Client: A glutamate near the target's C-terminus sits amid a tyrosine, a lysine, an arginine and another glutamate from my 78-residue minibinder. The target is a DUF2267 domain-containing protein from Nostocales.

Target sequence: MEYEQFLDAASQLPFIPDRETADAAVKAVLGILASKLDEEQAHQLTDNLPEPLNYQRLHSHQARKLPISADEYIAVICEQFKLDDIQASELIQETLRVTKEAVKDKIQELTSRLPADWSALIEAA

Starting binder: NDEEYAEIMERELREMLRLYARAKAAGDEELAREVAKIIVPYIVPRRRARRRGRYGPARRLLLFLYLRVVRLVRRRLQ

Co-folded model of the target and the binder:
């Protein structure tokens, strides 16, 4: 899985205006996910992702699991990228879809300790 | 009032997520994905969830969806 595939997926959304925004969006979506996971699961995630999506970049700002709910995740993306909740949810879903392709059968282990709202969000993608 | 209304809608959503978690725990991945796809469009930020137009019709829809999820789970996990 190449990083270009993540950027292509985000860029196909009509509200993502350019590649720089797509890059920032993918990193924000996956940075929050990686910070929600425990350290072991965050490494499992990032070990299957292409550069620049590495553990240091995505998880380096957190000493422990980020305590936010799935609706707060959507809210953070709304605020950061000036999107409505439907647009933010679409961006998250599309990025998670490509992420599931990259991690394949390991997605079940990655989501095994997540709360139900997060697990459902990833499951639906 | 809008505050009380939002809290009721959040409770109903939490109950549907509990049924999703039961499908996952039972190992029925097809059911879990089907239920998740019904629920996830209704995971919305709390601030936006309090808007009057957003919750009026949605309460009856959420109750209908909850009953549908209950029937799916009971049929599959009886």
């Amino acid at each position: 899985m190449e990083y270009e595939q993540f950027l292509d997926a985000a860029s196909q959304l009509p509200f993502i205006p350019d590649r720089e925004t797509a890059d920032a969006a993918v990193k924000a979506v996956l940075g929050i996910l990686a910070s929600k996971l425990d350290e072991e699961q965050a490494h499992q995630l990032t070990d299957n992702l292409p550069e620049p999506l590495n553990y240091q970049r995505l998880h380096s700002h957190q000493a422990r699991k980020l305590p936010i709910s799935a609706d707060e995740y959507i809210a953070v993306i709304c605020e950061q990228f000036k999107l409505d909740d439907i647009q933010a949810s679409e961006l998250i879903q599309e990025t998670l879809r490509v992420t599931k392709e990259a991690v394949k059968d390991k997605i079940q282990e990655l989501t095994s300790r997540l709360p139900a709202d997060w697990s459902a969000l990833i499951e639906a993608a | 009032n809008d505050e009380e209304y939002a809290e009721i809608m959040e409770r109903e959503l939490r109950e549907m997520l509990r049924l999703y978690a039961r499908a996952k725990a039972a190992g029925d991945e097809e059911l879990a994905r089907e239920v998740a796809k019904i629920i996830v469009p209704y995971i919305v930020p709390r601030r936006r969830a309090r808007r009057r137009g957003r919750y009026g019709p949605a309460r009856r829809l959420l109750l209908f969806l909850y009953l549908r999820v209950v029937r799916l789970v009971r049929r599959r996990l009886q």

Consultant: That is target Glu123. Binder Tyr20 lies against it, while binder Ala36 and Val40 cover nearby target Ala120 and Ala124. Farther along, binder helix 2 reaches an acidic patch around target Asp71 and Asp85. All structures and binding effects here are computed and await experimental confirmation.

Client: In helix 1, Leu17 rests on target Ala116 and Asp117, and Tyr20 hydrogen-bonds to target Ser119. How well does the L17F+Y20W variant bind?

Consultant: Probably far less well than before. No reliable binding arrangement emerges. The larger rings may crowd the target helix, and tryptophan lacks tyrosine's hydroxyl, but neither substitution is tested alone.

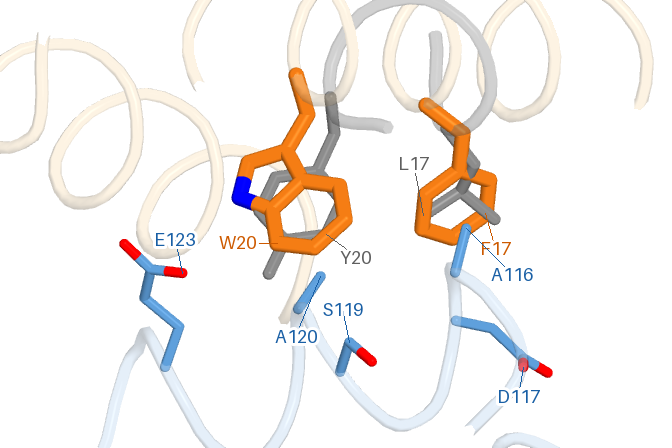
L17F+Y20W beside target Ala116, Ser119 and Glu123, with old side chains gray, new ones orange and target residues blue. Dashes in these pictures mark polar contacts in a single prediction; some don't hold up in repeat predictions, and the text doesn't count them.

Client: Is Y20M+A36S+R48Y an upgrade? Tyr20 and Ala36 both contact target Ala120 and Glu123, while Arg48 grazes target Asp85.

Consultant: No, it's a large predicted downgrade, with no convincing complex. Methionine cannot reproduce the tyrosine's hydrogen bonds, and serine puts a polar group against target alanines; either could contribute.

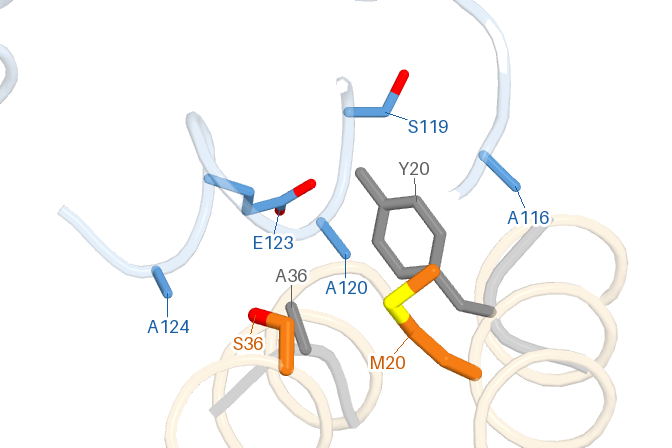
Y20M+A36S near target Ser119, Ala120, Glu123 and Ala124.

Client: In helix 2, Arg33 hydrogen-bonds to the target backbone at Glu123 and Ala125, and Val44 brushes the acidic patch. Does R33H+V44K gain or lose affinity?

Consultant: Neither; predicted affinity is about unchanged. His33 keeps the bond to target Glu123. Lys44 forms a salt bridge with target Asp85 as binder Arg54 loses its own, plausibly an even trade.

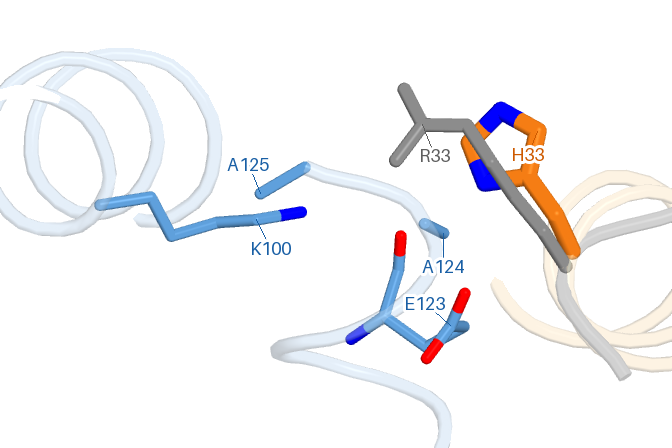
R33H with target Lys100, Glu123, Ala124 and Ala125.

Client: Would you expect M9A+R33K to destabilise the complex? Met9, in helix 1, has no lasting target contact; Arg33 makes those backbone bonds but sits near positively charged target Lys100.

Consultant: No, the complex is likely stabilised greatly, and this becomes the parent sequence. Lys33 simply leans on target Glu123, without the bonds or the close approach to Lys100. Reduced repulsion is conceivable, but Ala9, though off the interface, could also matter.

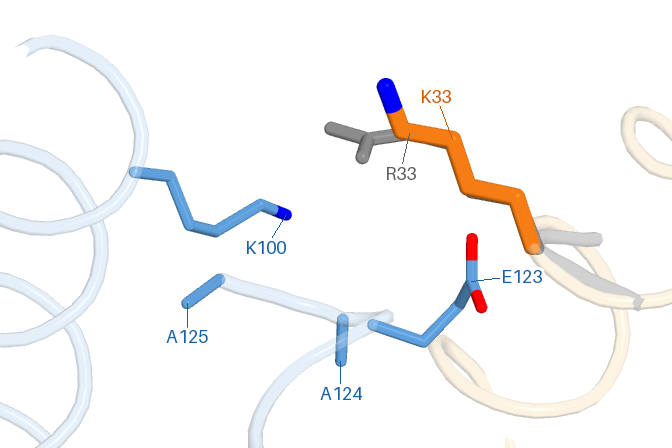
R33K with target Lys100, Glu123 and Ala125.

Client: Val40 contacts target Leu121 and Ala124. Binder Arg47 now lies across target Asp71, Ile74 and Ala75 and pairs with Asp85, which binder Arg48 skims. How does V40P+R47V+R48K bind?

Consultant: Probably much less well than the parent sequence. The binder finds no dependable placement. Proline may disrupt helix 2, and valine lacks arginine's reach and charge.

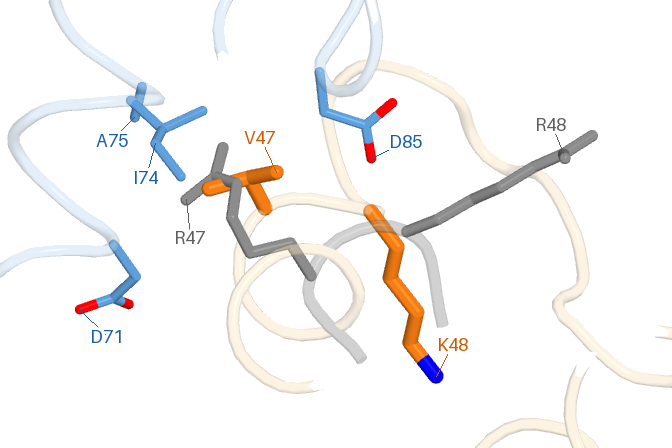
R47V+R48K by target Asp71, Ile74, Ala75 and Asp85.

Client: Is K37Q+I43G+R46D an upgrade? Lys37 rests on target Ala124, Ile43 grazes target Ile74, and Arg46 pairs with target Asp71.

Consultant: No, it's predicted to be a steep downgrade, leaving the binding mode unresolved. Aspartate would face a like charge, and glycine may loosen the helix.

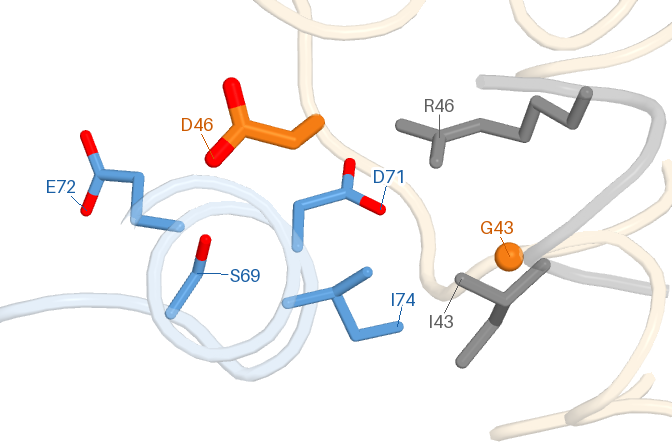
I43G+R46D overlaid on the parent's pose, near target Asp71, Glu72 and Ile74.

Client: Tyr20 now hydrogen-bonds to target Glu123 as well as Ser119, and binder Glu29 sits near that same glutamate. Does Y20V+E29W gain or lose affinity?

Consultant: It loses a great deal of predicted affinity. Val20 makes no sustained contact, and Trp29 only brushes target Gln108 and Glu123. Losing the tyrosine's ring and hydroxyl probably outweighs any relief of repulsion.

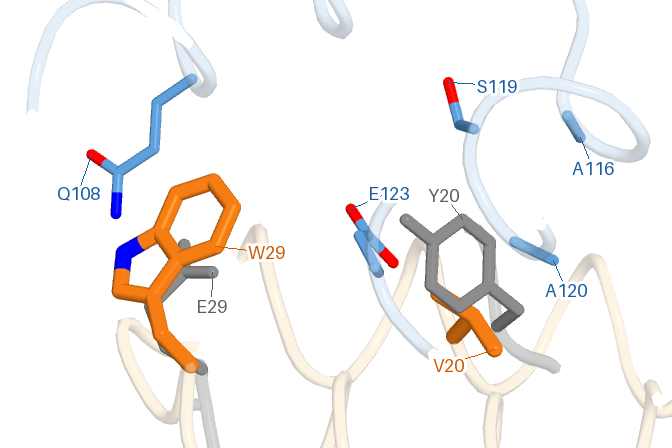
Y20V+E29W beside target Gln108, Ser119 and Glu123.

Client: Would Y20F+A32G+V40Q destabilise the complex? Besides that tyrosine, it replaces Ala32, lightly touching target Glu123, and Val40, against target Leu121 and Ala124.

Consultant: Yes, it is likely destabilised severely, and no trustworthy arrangement appears. The missing hydroxyl, a flexible glycine and a polar amide on a nonpolar surface are all plausible causes.

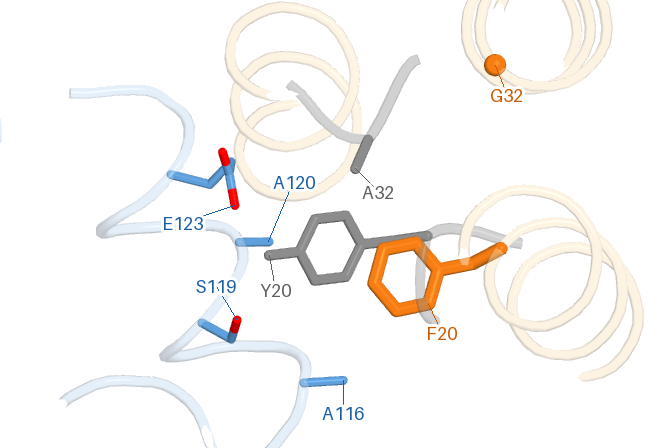
Y20F+A32G superimposed on the parent's pose, with target Ser119, Ala120 and Glu123.

Client: How well does E7R+P45S+L61I bind? These positions lie in helices 1, 2 and 3 respectively, and none steadily touches the target in the parent sequence.

Consultant: Probably better than before, so it becomes the parent sequence. The new residues also stay off the target. Elsewhere, binder Lys24, Ile39 and Arg48 gain contacts with target Gln108, Ala120 and Asp85 respectively, while binder Lys33 leaves target Glu123. Removing proline may let helix 2 settle differently, though that substitution isn't isolated.

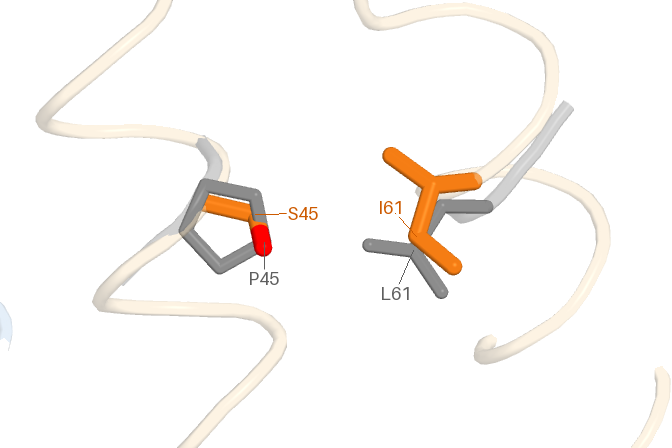
P45S+L61I, with no target residue near enough to draw.

Client: Is Y20I+R47K an upgrade? Tyr20 bonds to target Ser119 and Glu123, and Arg47 bridges target Asp71 and Asp85.

Consultant: No, the prediction is a major downgrade. Ile20 loses hold of the target. Lys47 keeps the packing and the Asp85 salt bridge but no longer bonds to Asp71, perhaps because its amine cannot span both aspartates as arginine's broader tip does.

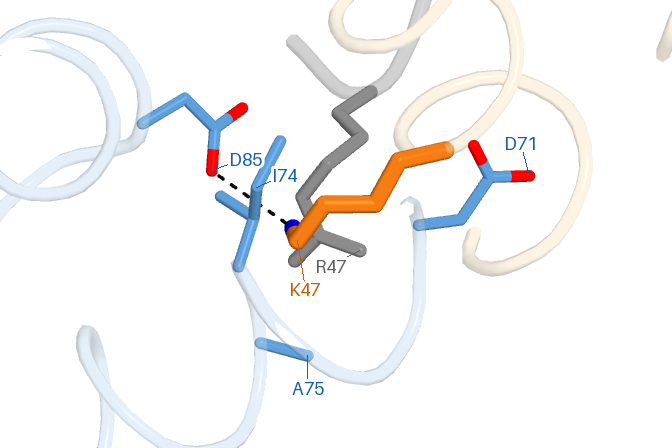
R47K among target Asp71, Ile74, Ala75 and Asp85.

Client: Does L17Y+E29A+I43V gain or lose affinity? Leu17 lies on target Ala116 and Asp117, Glu29 is near target Glu123, and Ile43 skims target Asp71 and Ile74.

Consultant: Neither; modelled affinity stays about level. Tyr17 adds contact with target Ala120, Ala29 removes a like charge, and Val43 remains peripheral. Binder Lys24 and Ile39 lose their recently gained contacts, possibly cancelling any benefit.

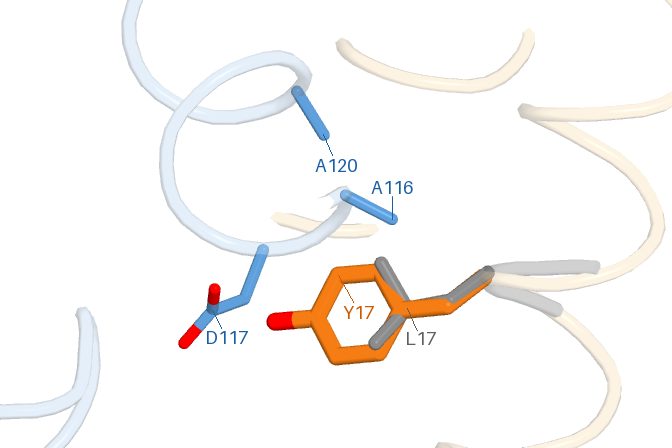
L17Y against target Ala116, Asp117 and Ala120.

Client: Val40 contacts target Leu121, Val44 contacts target Asp85 and Ile86, and Arg46 pairs with target Asp71. Would V40S+V44I+R46K destabilise the complex?

Consultant: Yes, it is likely much less stable. Ser40 hydrogen-bonds to target Gln93, Ile44 moves to target Ser89, and Lys46 has no steady partner. The new bond apparently cannot repay the lost nonpolar packing and salt bridge.

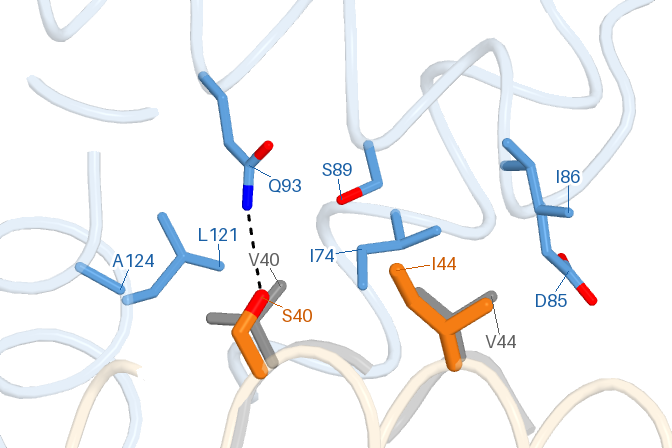
V40S+V44I with target Ile86, Ser89, Gln93 and Leu121.

Client: How does K33R+I38L+P57A bind? Lys33 now sits near target Lys100; binder Ile38 and Pro57, in helices 2 and 3, make no regular contact.

Consultant: Probably about as well as before. Arg33 rests on target Glu123, and the others remain uninvolved. Since arginine returns without evident cost, the earlier gain shouldn't be credited simply to lysine.

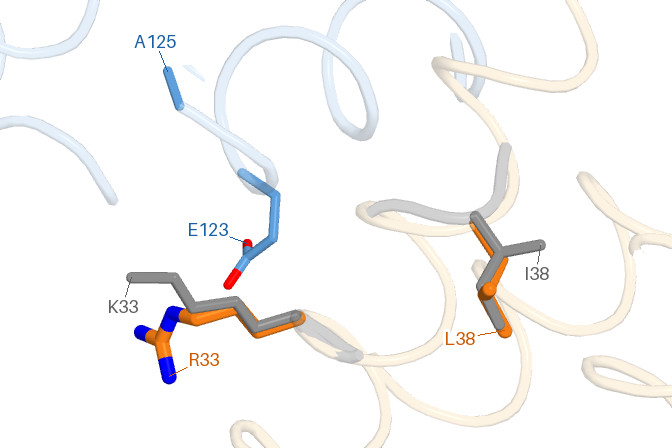
K33R+I38L with target Glu123 and Ala125.

Client: Is K24R+I39V an upgrade? Lys24, in helix 1, bonds to target Gln108 and Glu123, and Ile39 covers target Ala120.

Consultant: No, it's a predicted sideways move. Arg24 hydrogen-bonds to target Ser119 instead, and the shorter Val39 scarcely reaches Ala120. Binder Glu29 is no longer close to target Glu123, so gains and losses may balance.

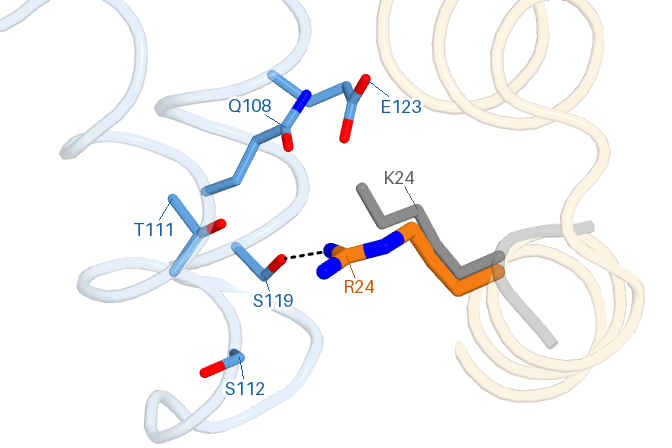
K24R near target Gln108, Ser119 and Glu123.

Client: Ala36 nestles against target Ala120, Glu123 and Ala124, while binder Val44 and Arg48 lie on target Asp85 and Ile86. Does A36F+V44L+R48Y gain or lose affinity?

Consultant: It is expected to lose affinity heavily, with no well-defined complex. Phenylalanine probably cannot fit where a methyl group sat, and tyrosine removes a positive charge beside the acidic patch.

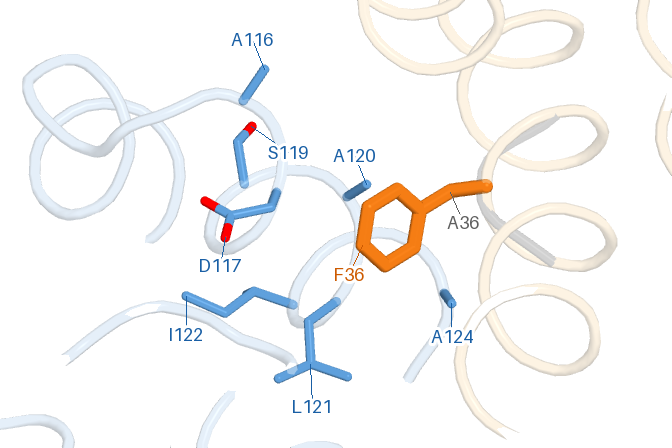
A36F placed on the parent's pose, by target Ala120, Leu121 and Ala124.

Client: Would K24V+R46E+R51I destabilise the complex? The old residues form salt bridges with target Glu123, Asp71 and Asp85 respectively.

Consultant: Yes, likely by a wide margin. None of the replacements holds a contact, the binder shifts, and its Tyr20 loses side-chain bonds to target Ser119 and Glu123. Together, those charge pairs may help position the binder.

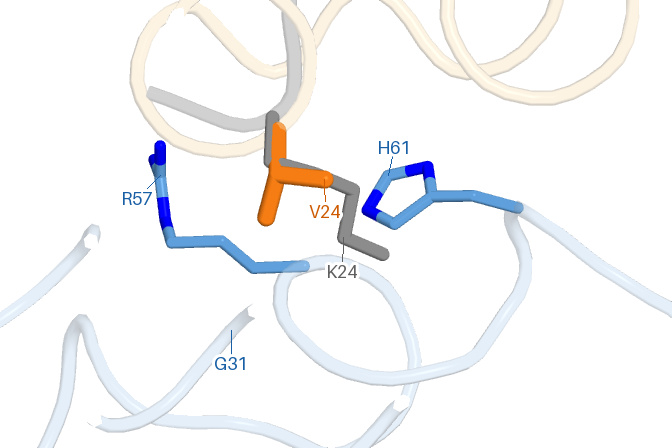
K24V with the old binder laid onto the new pose, near target Gly31, Arg57 and His61.

Client: How well does N1G+E10Q+E29S bind? Binder Asn1, at the chain's start, and Glu10, in helix 1, are off the interface; Glu29 neighbours target Glu123.

Consultant: Probably about as well as the parent sequence. Only Ser29 brushes the target, at Glu123, and binder Lys24 switches from target Gln108 to Ser119. Repulsion between the glutamates seems to cost little.

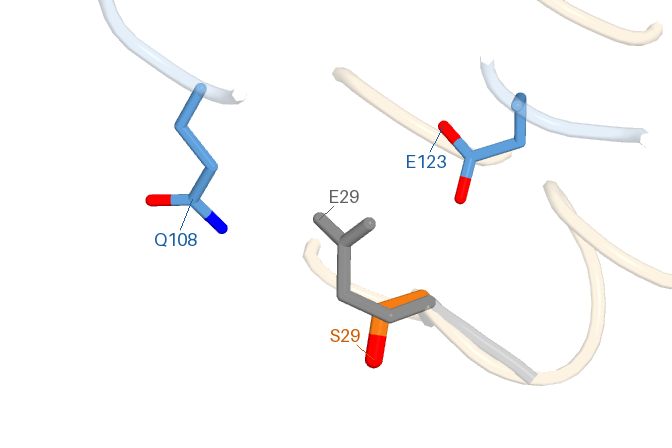
E29S beside target Gln108 and Glu123.

Client: Is K24D+K33L+K37G an upgrade? Lys24 bonds to target Gln108 and Glu123, Lys33 lies near target Lys100, and Lys37 touches target Ala124.

Consultant: No, it's a large computed downgrade, without a credible bound arrangement. Asp24 could repel target Glu123, and Gly37 may weaken both the helix and its packing.

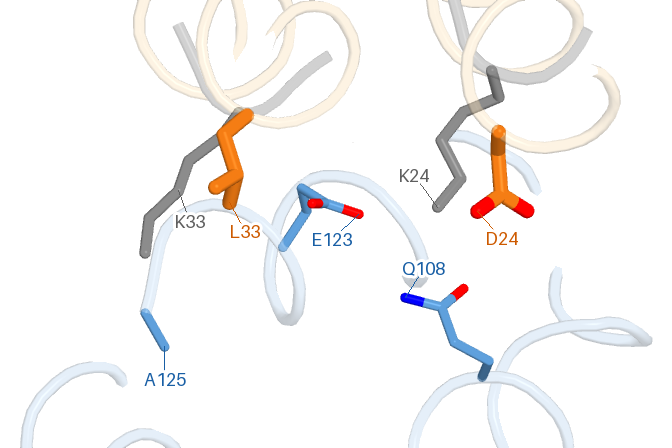
K24D+K33L overlaid on the parent's pose, with target Gln108, Glu123 and Ala125.

Client: Does K33H+A36F gain or lose affinity? Lys33 is by target Lys100, and Ala36 is against target Ala120, Glu123 and Ala124.

Consultant: Predicted affinity falls sharply, and the binder's placement is uncertain. Histidine at 33 is tolerated in an earlier variant, whereas both variants with Phe36 fare badly, making crowding at 36 the likelier cause.

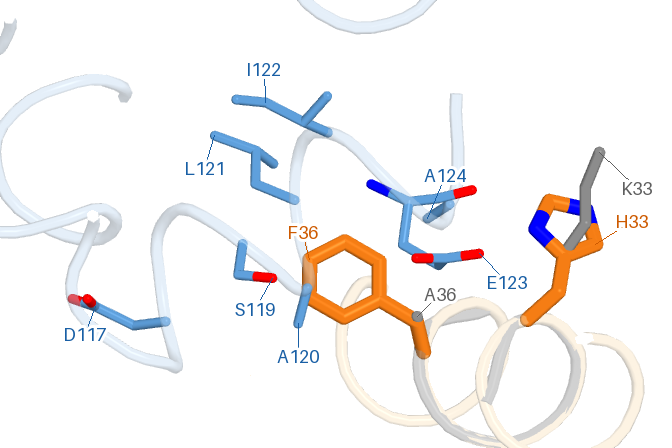
K33H+A36F superimposed on the parent's pose, near target Ala120, Glu123 and Ala124.

Client: Which design comes out best overall?

Consultant: The one carrying E7R+M9A+R33K+P45S+L61I, which is predicted to bind far better than the start. Its substitutions lie off the interface or at its edge, so their own contacts don't explain the gain.

Final binder: NDEEYARIAERELREMLRLYARAKAAGDEELAKEVAKIIVPYIVSRRRARRRGRYGPARRILLFLYLRVVRLVRRRLQ

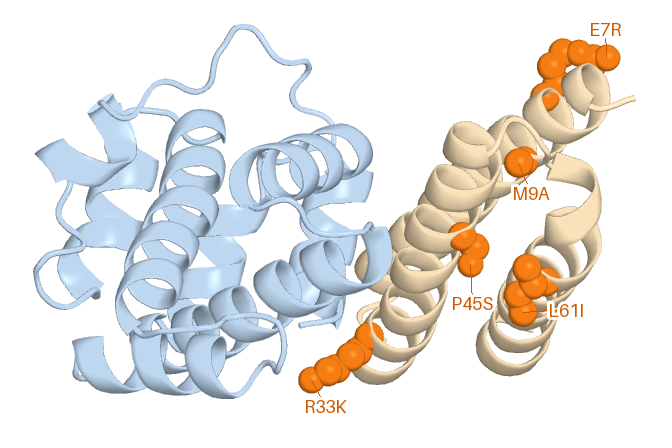
The final complex, with the target pale blue, the binder pale orange and side chains that differ from the start as orange spheres.

Client: What does this target want from a binder?

Consultant: Along the target's C-terminal helix, the predictions favor tyrosine at binder position 20, with a ring for packing and a hydroxyl for target Ser119 and Glu123. They favor a tiny side chain at 36, against target Ala120 and Ala124, and a compact nonpolar one such as valine at 40, against target Leu121. Lysine or arginine suits binder position 24.

At target Asp71 and Asp85, they favor arginines: binder Arg47 spans both, Arg46 and Arg50 pair with the former, and Arg51 pairs with the latter. Binder Val44 and Arg48 add packing against target Asp85 and Ile86.

Binder positions 17, 29, 33, 39 and 43 tolerate some variation. The predictions argue against replacing Tyr20, adding bulk at 36, making 40 polar, putting acids at 24 or 46, or introducing glycine or proline into helix 2. Because the substitutions come in groups, each of these preferences remains an inference.